Our target is the nitrogen regulatory protein P-II from Negativicutes, one of a family of signalling proteins that help control nitrogen metabolism.

Here is its sequence: MNTDKKIYKVDAVIRPEKLEELKDKLYEIGVTGITVTEVYGCGLTHGQEEIYRGNVLSVNLLPKIKIEIVIYETPLEKLIQTIRDTCNTGHVGDGKIFVSELTTAVKIRTGERGGAAIIDDKA

And here is our starting design, an 83-residue minibinder: MEEQFKEIVRNSRKEGLEVADKEDKPKAGLLYLRMAYRLAQFLKEEFGASEETFKELAEEIRELWEKYKKKLKEKEEKKRKKQ

Backbone model:
Amino acid sequence: MNTDKKIYKVDAVIRPEKLEELKDKLYEIGVTGITVTEVYGCGLTHGQEEIYRGNVLSVNLLPKIKIEIVIYETPLEKLIQTIRDTCNTGHVGDGKIFVSELTTAVKIRTGERGGAAIIDDKA
Amino acid sequence: MEEQFKEIVRNSRKEGLEVADKEDKPKAGLLYLRMAYRLAQFLKEEFGASEETFKELAEEIRELWEKYKKKLKEKEEKKRKKQ
């Protein structure tokens, strides 16, 4: 009763070249369902109007991959560490991990709710 | 303005393609090129980049695409030969 499992959504914005390795590592820890979106990052941390080229229209759009993962049985910290270990280069632009707690999930096919909706049936 | 569109697309892929080469990751190279192609289309469709600018970028991307396709095939053949 005091050990209710939480449903987490983990969003990771990563370097595109890390995607294939991360998919393999996620599979190794039991994560089988991910959503992948191609996005562009724009470094707005230069709010001081960095005039590195003297051109206001000089915009860097850096390709990134956004991965969305919903977990229920996989330990949250194990997932975070797996992403960090795989995606960390030690350089600016390695990305970020965002964690949300979900109220519930619902499997479209069956109407199953909560953790039951996350656990996939294997044939 | 056309040169700025080209710079945006070329810069978006530059570091990533260097990493793909250095680390022998041709799948990453193809991914960066697909994203660059979509960016070029987006700039033409939504920001007024000319057809000529798009065609120039698309041809550059096609040439690089063939490079990484070849590398990917060679890498897959090496894996089979280790069997």

The site on the target includes P16 and E17 in a helix, with R15 just before them, and two stretches of strand, E38 to Y40 and L62 to I65. The loop from S58 to L61 completes it.

The binder meets this surface mainly with its second helix. Its L31, Y32, M35 and L39 cover the target's P16, Y40, P63 and I65, while its R34 and R38 both form salt bridges to the target's E38. We compare each mutant with the best design so far, which I'll call the parent. Every structure and every change in binding I describe is predicted, not measured.

## Mutant 1

The N11E/S12I/A28N variant should bind the target far less tightly than the parent. It has no reliable bound structure, so we have only the old contacts to go on. The binder's A28 lies against target E17, its S12 grazes target L61 and P63, and its N11 has no steady partner. Larger side chains at 12 or 28 may crowd the interface.

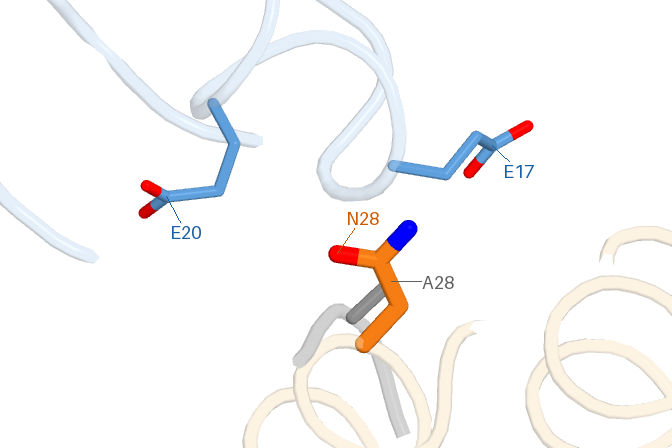
Binder edit A28N, with the old side chain in gray, the new one in orange, and target residues E17 and E20 in blue. These views use one predicted model apiece and draw its polar contacts as dashes; a bond that most other predictions lack is treated as absent in the text.

## Mutant 2

The thing to know about V19A/K27A/L31F is that it is predicted to weaken the interaction. The alanines give up most of the contact with target E17 and the packing against target E20. The phenylalanine keeps leucine's partners, target P16 and I65, and adds E38, P63 and K64 as the binder shifts. The losses may outweigh that broader reach, but we can't separate the edits.

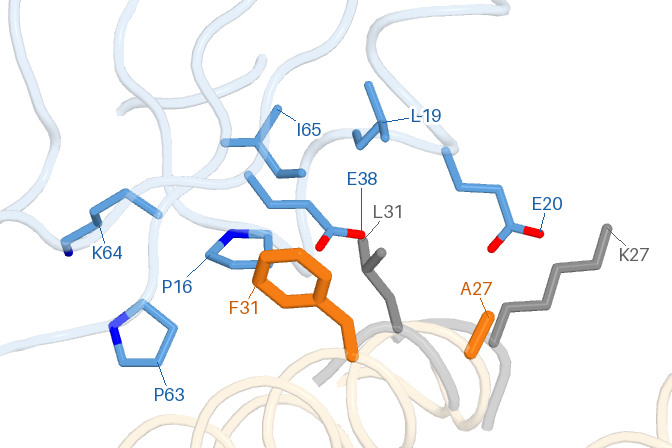
Binder edits L31F and K27A near target P16, E20, E38, P63 and I65.

## Mutant 3

Next is E7Y/Y32M/M35L/A36F. The predicted verdict: a badly impaired binder, with no dependable placement on the target. In the parent, binder Y32 hydrogen-bonds to target E17, and binder M35 lies across target E38, Y40 and P63. Binder E7 and A36 make little or no contact. Replacing two well-connected residues is a plausible cause, though the new bulk at 36 could matter too.

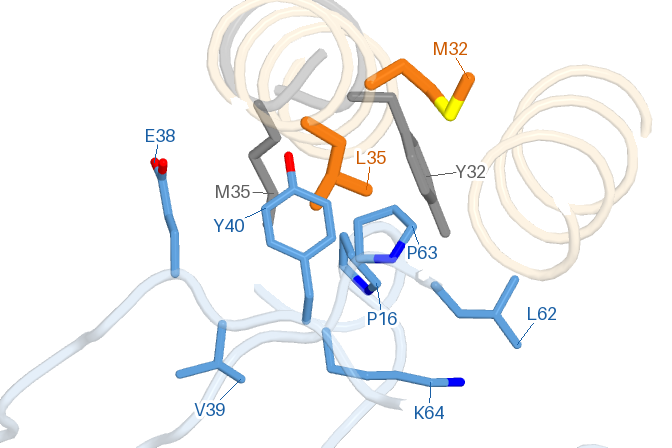
Binder edits M35L and Y32M, laid onto the parent's pose, near target P16, E38, Y40 and P63.

## Mutant 4

The V19L variant should bind much less tightly than the parent. Valine, on the binder's first helix, rests against target E17; with leucine, no convincing complex emerges. The difference is only one carbon and a moved branch point, which suggests that shape matters here, although the contacts don't explain so large a loss.

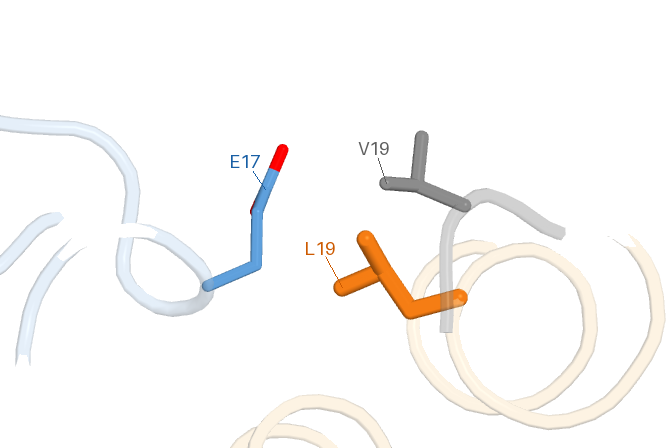
Binder edit V19L, laid onto the parent's pose, beside target E17.

## Mutant 5

What matters about S12E/R38N/L39W is that it is expected to weaken the interaction greatly. The binder loses an arginine that pairs with target E38, puts a bulky ring where leucine meets target Y40, and brings a charge near the target's nonpolar L61 and P63. Any of these could hurt, and the modelled complex is too uncertain to say which.

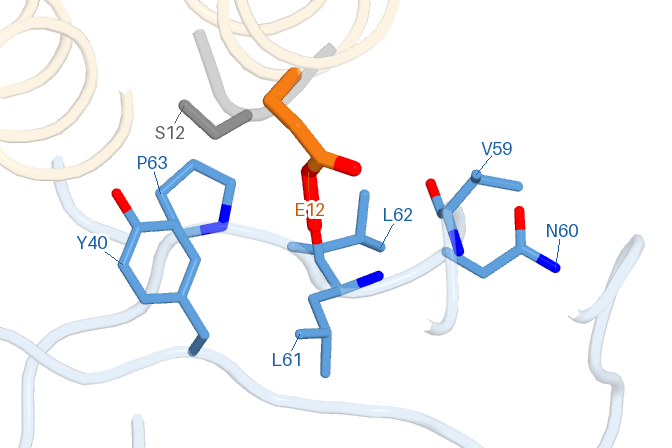
Binder edit S12E near target Y40 and V59 through P63.

## Mutant 6

For A36I, the computed verdict is an impaired binder. Alanine only brushes target Y40, whereas isoleucine packs against target P63. Binder M35 also reaches target K64 and I65, and binder S12 gains a hydrogen bond to the backbone of target L61. These gains don't explain the loss: more contact need not mean a better fit.

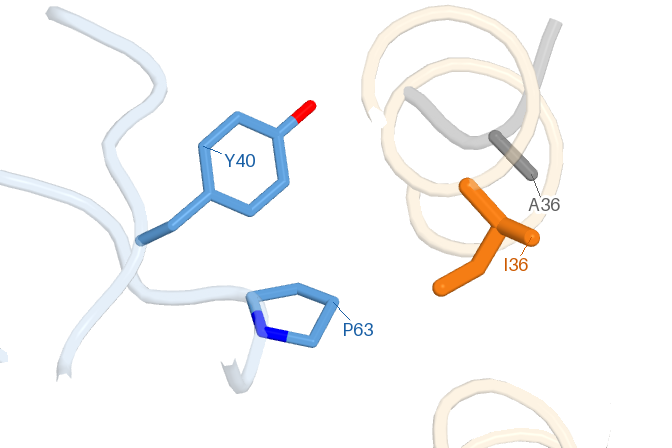
Binder edit A36I with target Y40 and P63.

## Mutant 7

The L31I variant should bind about as well as the parent. Leucine packs against target P16 and I65, while isoleucine, branching nearer the backbone, only skims them and their neighbours. Changes elsewhere, including a new salt bridge from binder K27 to target E20, may compensate. The edit is not kept.

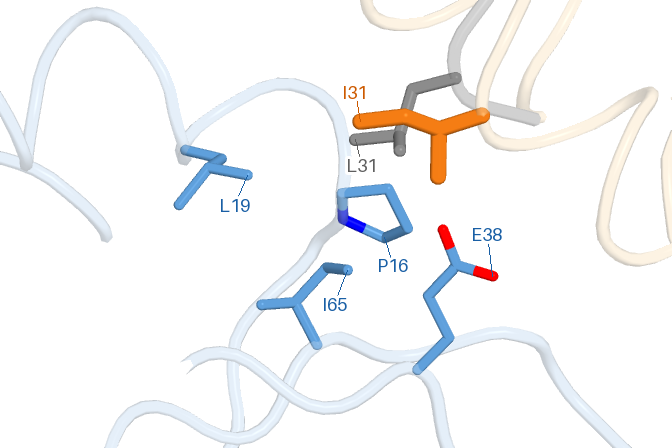
Binder edit L31I with target P16, L19, E38 and I65.

## Mutant 8

The thing to know about A36K is that it sharply weakens the predicted interaction. A methyl group at the edge of target Y40 becomes a long, charged chain, and the binder finds no clear seat. Since isoleucine also does worse here, I infer that this position prefers something small.

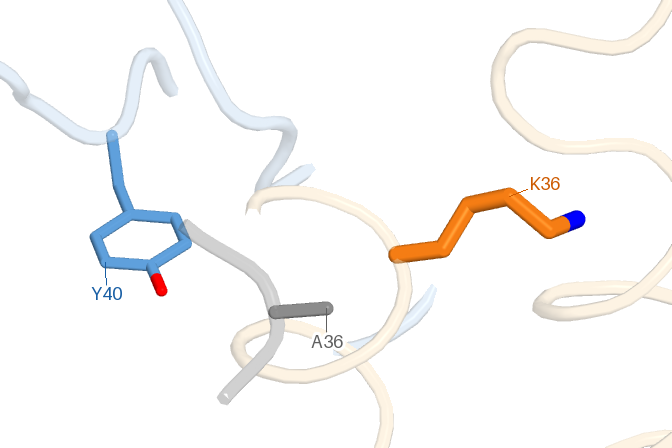
Binder edit A36K beside target Y40.

## Mutant 9

Now L43F. The predicted verdict: an improved binder. Leucine, on the second helix, has no steady contact with the target, but phenylalanine just reaches target L61, and binder I8 now packs against that same residue. The larger ring may help form a hydrophobic patch around the target's loop. This mutant becomes the parent.

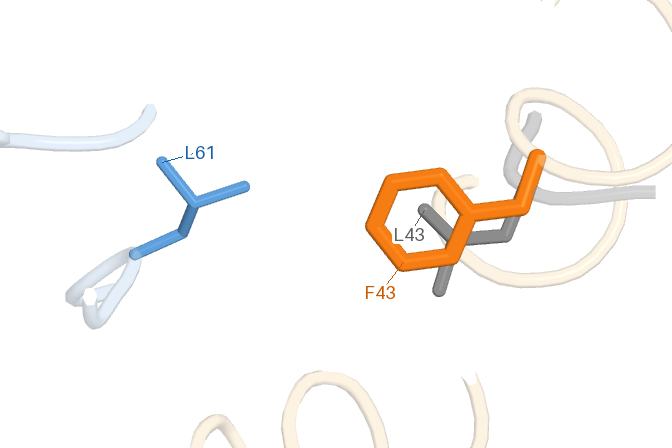
Binder edit L43F beside target L61.

## Mutant 10

The S12I/L31D/R34H/M35N variant should bind far less tightly than its parent. No trustworthy complex is found. Binder L31 and M35, which cover target P16, Y40, P63 and I65, become short and polar, probably a poor match for that surface. The edits also remove an arginine paired with target E38 and add bulk near target P63, so the blame may be shared.

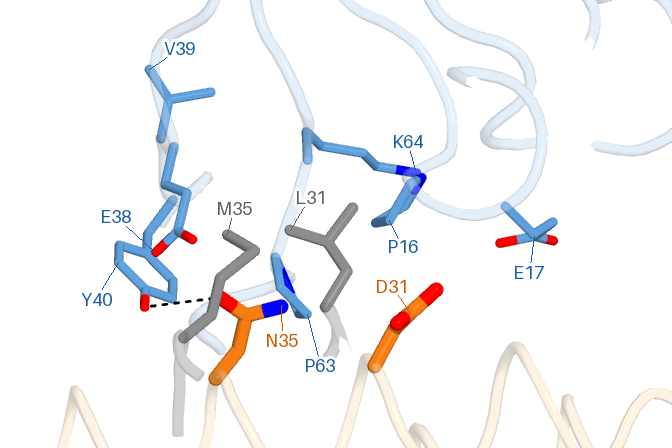
Binder edits M35N and L31D near target P16, E38, Y40 and P63.

## Mutant 11

The point about S12A/E23Q/L31F/E45K is that it is predicted to strengthen the interaction. Alanine packs against target P63, which serine only grazes. Phenylalanine retains target P16 and I65 and extends to E38 and P63. Glutamine lightly meets target E17 and removes a negative charge near it, while binder position 45 stays out of contact.

Better nonpolar packing around the proline is a reasonable explanation. But L31F also appears in mutant 2, which does worse, so we can't credit it alone. All four edits carry forward.

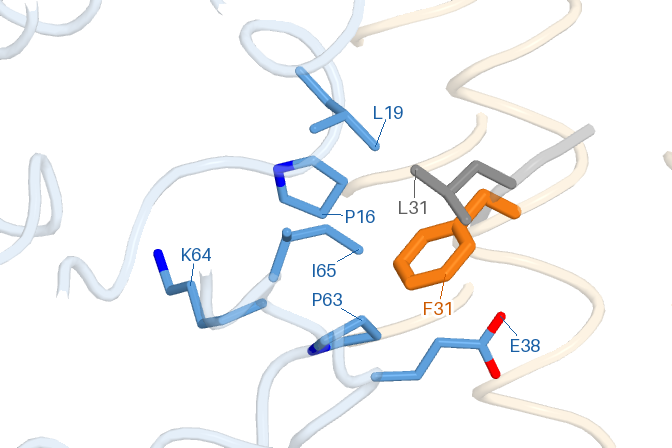
Binder edit L31F with target P16, E38, P63 and I65.

## Mutant 12

For E7K/A12Y/A28G/R38K, the computed verdict is a severely impaired binder, with no reliable docked arrangement. In the parent, binder A12 and A28 sit against target P63 and E17; tyrosine may be too large for the first spot, and glycine offers the second no side chain. The lysines reverse a charge near target L57 and replace an arginine bridging to target E38. No single cause stands out.

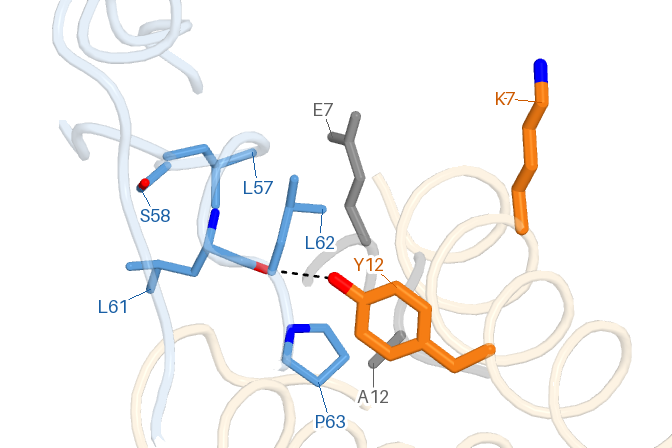
Binder edits A12Y and E7K near target L57, S58, L61, L62 and P63.

## Mutant 13

The I8F/N11T/A28K/R38Y variant should hold the target far more weakly than the parent does. Its placement is uncertain, but the edits alter residues that meet target L61, L62, E17 and E38, respectively. Tyrosine cannot reproduce arginine's salt bridge. And although lysine complements target E17 in charge, it may not fit where alanine does.

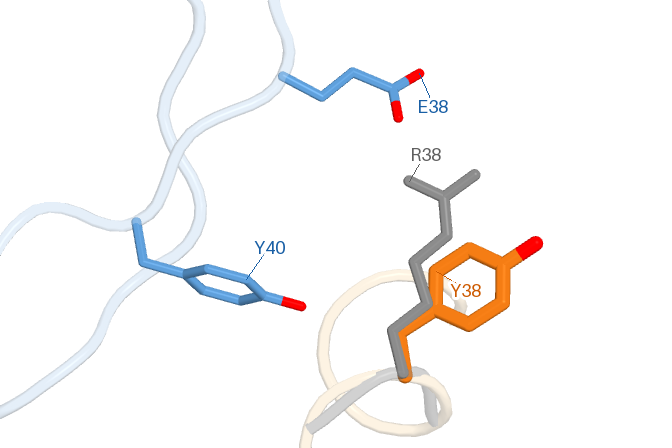
Binder edit R38Y, laid onto the parent's pose, with target E38 and Y40.

## Mutant 14

What to know about I8K/A12K/V19A/Y32F is that it is expected to weaken the interaction drastically. No credible bound structure results. Lysines replace the nonpolar partners of target L61 and P63, where burying charge would probably be costly. Meanwhile, target E17 faces a smaller side chain at binder position 19 and loses the tyrosine hydroxyl it hydrogen-bonds to.

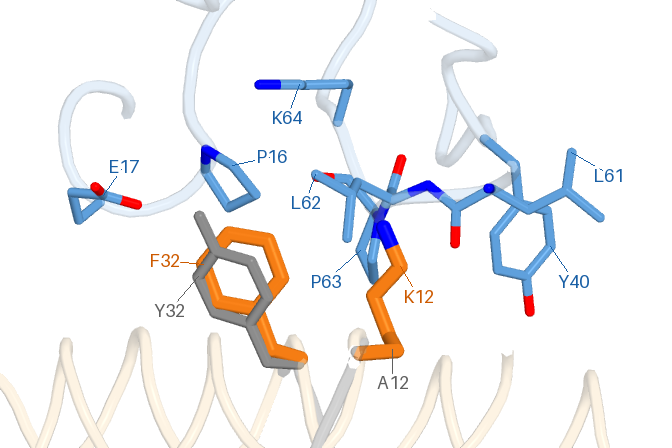
Binder edits Y32F and A12K, laid onto the parent's pose, near target P16, E17, L61 and P63.

## Mutant 15

Take N11Q/A12R/K25R/R38W. The predicted verdict: a heavily impaired binder. It shifts on the target and does make new contacts: binder R12 hydrogen-bonds to target N60, binder R25 pairs with target E20, and binder W38 lies against target L61. Binder Q11 has no steady partner.

Gone, however, are position 12's packing against target P63, position 38's salt bridge, and binder M35's contacts with target E38 and V39. The new arrangement appears to be a poor trade.

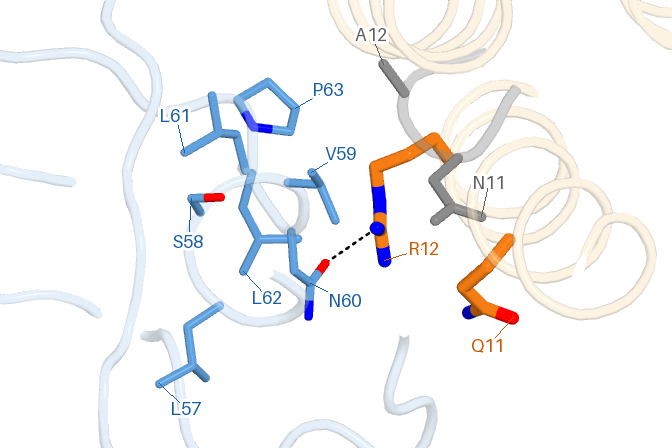
Binder edits A12R and N11Q along target L57 through P63.

## Mutant 16

The M35E variant should bind far less tightly than the parent. Methionine spans target E38, V39, Y40 and P63. Glutamate still touches the last two and hydrogen-bonds to Y40, but it puts a negative charge beside target E38. Repulsion and the cost of burying a charge probably both contribute.

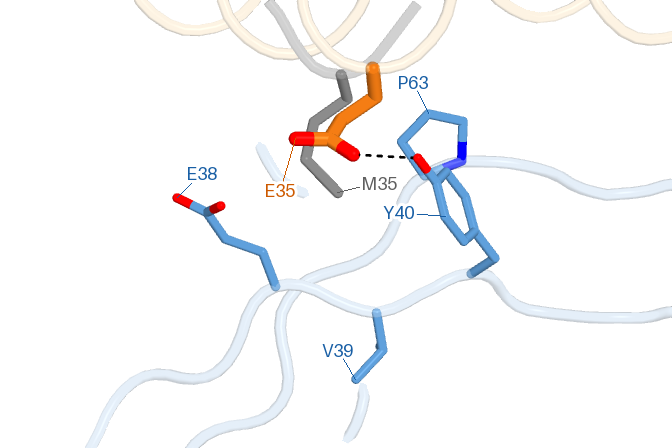
Binder edit M35E with target E38, V39, Y40 and P63.

## Mutant 17

The thing to know about R13Y/L17V/F47G is that it strengthens the predicted interaction. None of these binder positions makes steady contact with the target, before or after. What appears is a salt bridge elsewhere, between binder E15 and target R15. The edits may adjust how the binder's helices sit, but the contacts don't show how. All three join the parent.

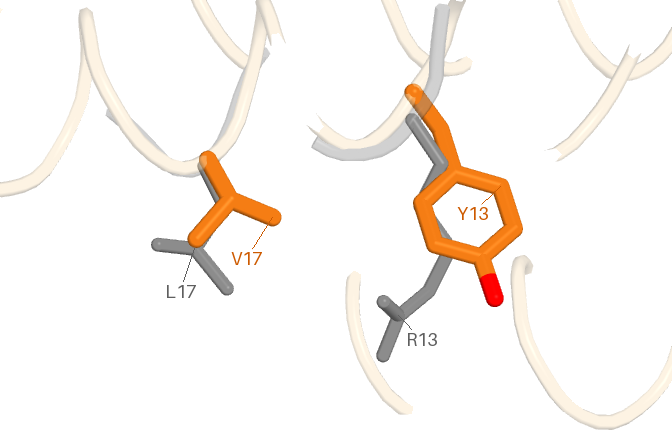
Binder edits R13Y and L17V, with no target residue close enough to draw.

## Mutant 18

For M35R, the computed verdict is a greatly impaired binder. Arginine keeps most of methionine's packing and the backbone hydrogen bond to target Y40, and even forms a salt bridge to target E38. But binder R38 loses its own bridge to that glutamate, and binder E15 loses target R15. With glutamate also faring badly, the likely lesson is that this position suits an uncharged side chain.

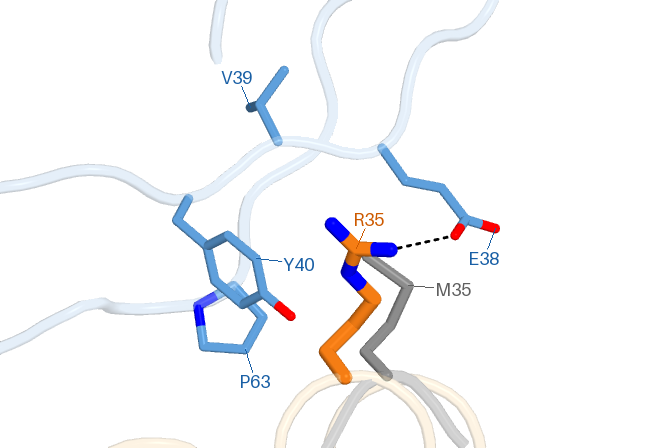
Binder edit M35R with target E38, V39, Y40 and P63.

## What this target wants

The best design is mutant 17, which carries S12A/R13Y/L17V/E23Q/L31F/L43F/E45K/F47G and is predicted to bind far better than the starting design.

Here is its sequence: MEEQFKEIVRNAYKEGVEVADKQDKPKAGLFYLRMAYRLAQFFKKEGGASEETFKELAEEIRELWEKYKKKLKEKEEKKRKKQ

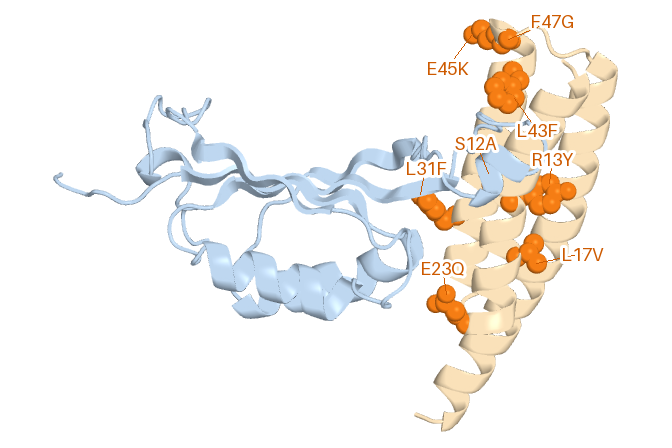
The final complex, with the target in pale blue, the binder in pale orange, and side chains that differ from the start as orange spheres.

The predictions favor a nonpolar centre over the target's P16, Y40, P63 and I65, supplied by the binder's F31, Y32, M35 and L39. Methionine at 35 has the most direct support, since a charge of either sign there is strongly disfavored. Position 31 accommodates leucine, isoleucine or phenylalanine. Beside this centre, the binder's I8, L39 and F43 give target L61 hydrophobic company, and L43F is the only improvement traced to a single edit.

Around the rim, the favored design matches polar groups: binder R34 and R38 with target E38, the hydroxyl of binder Y32 with target E17, and binder E15 with target R15. None of these binder residues is edited alone, so their individual worth remains an inference.

Finally, the predictions favor keeping the binder's valine at 19 and alanine at 36, and, on the weaker evidence of combined edits, alanine at 12 and 28. They argue against adding bulk at those positions, putting charge in the nonpolar centre, or gaining new contacts at the expense of these established ones.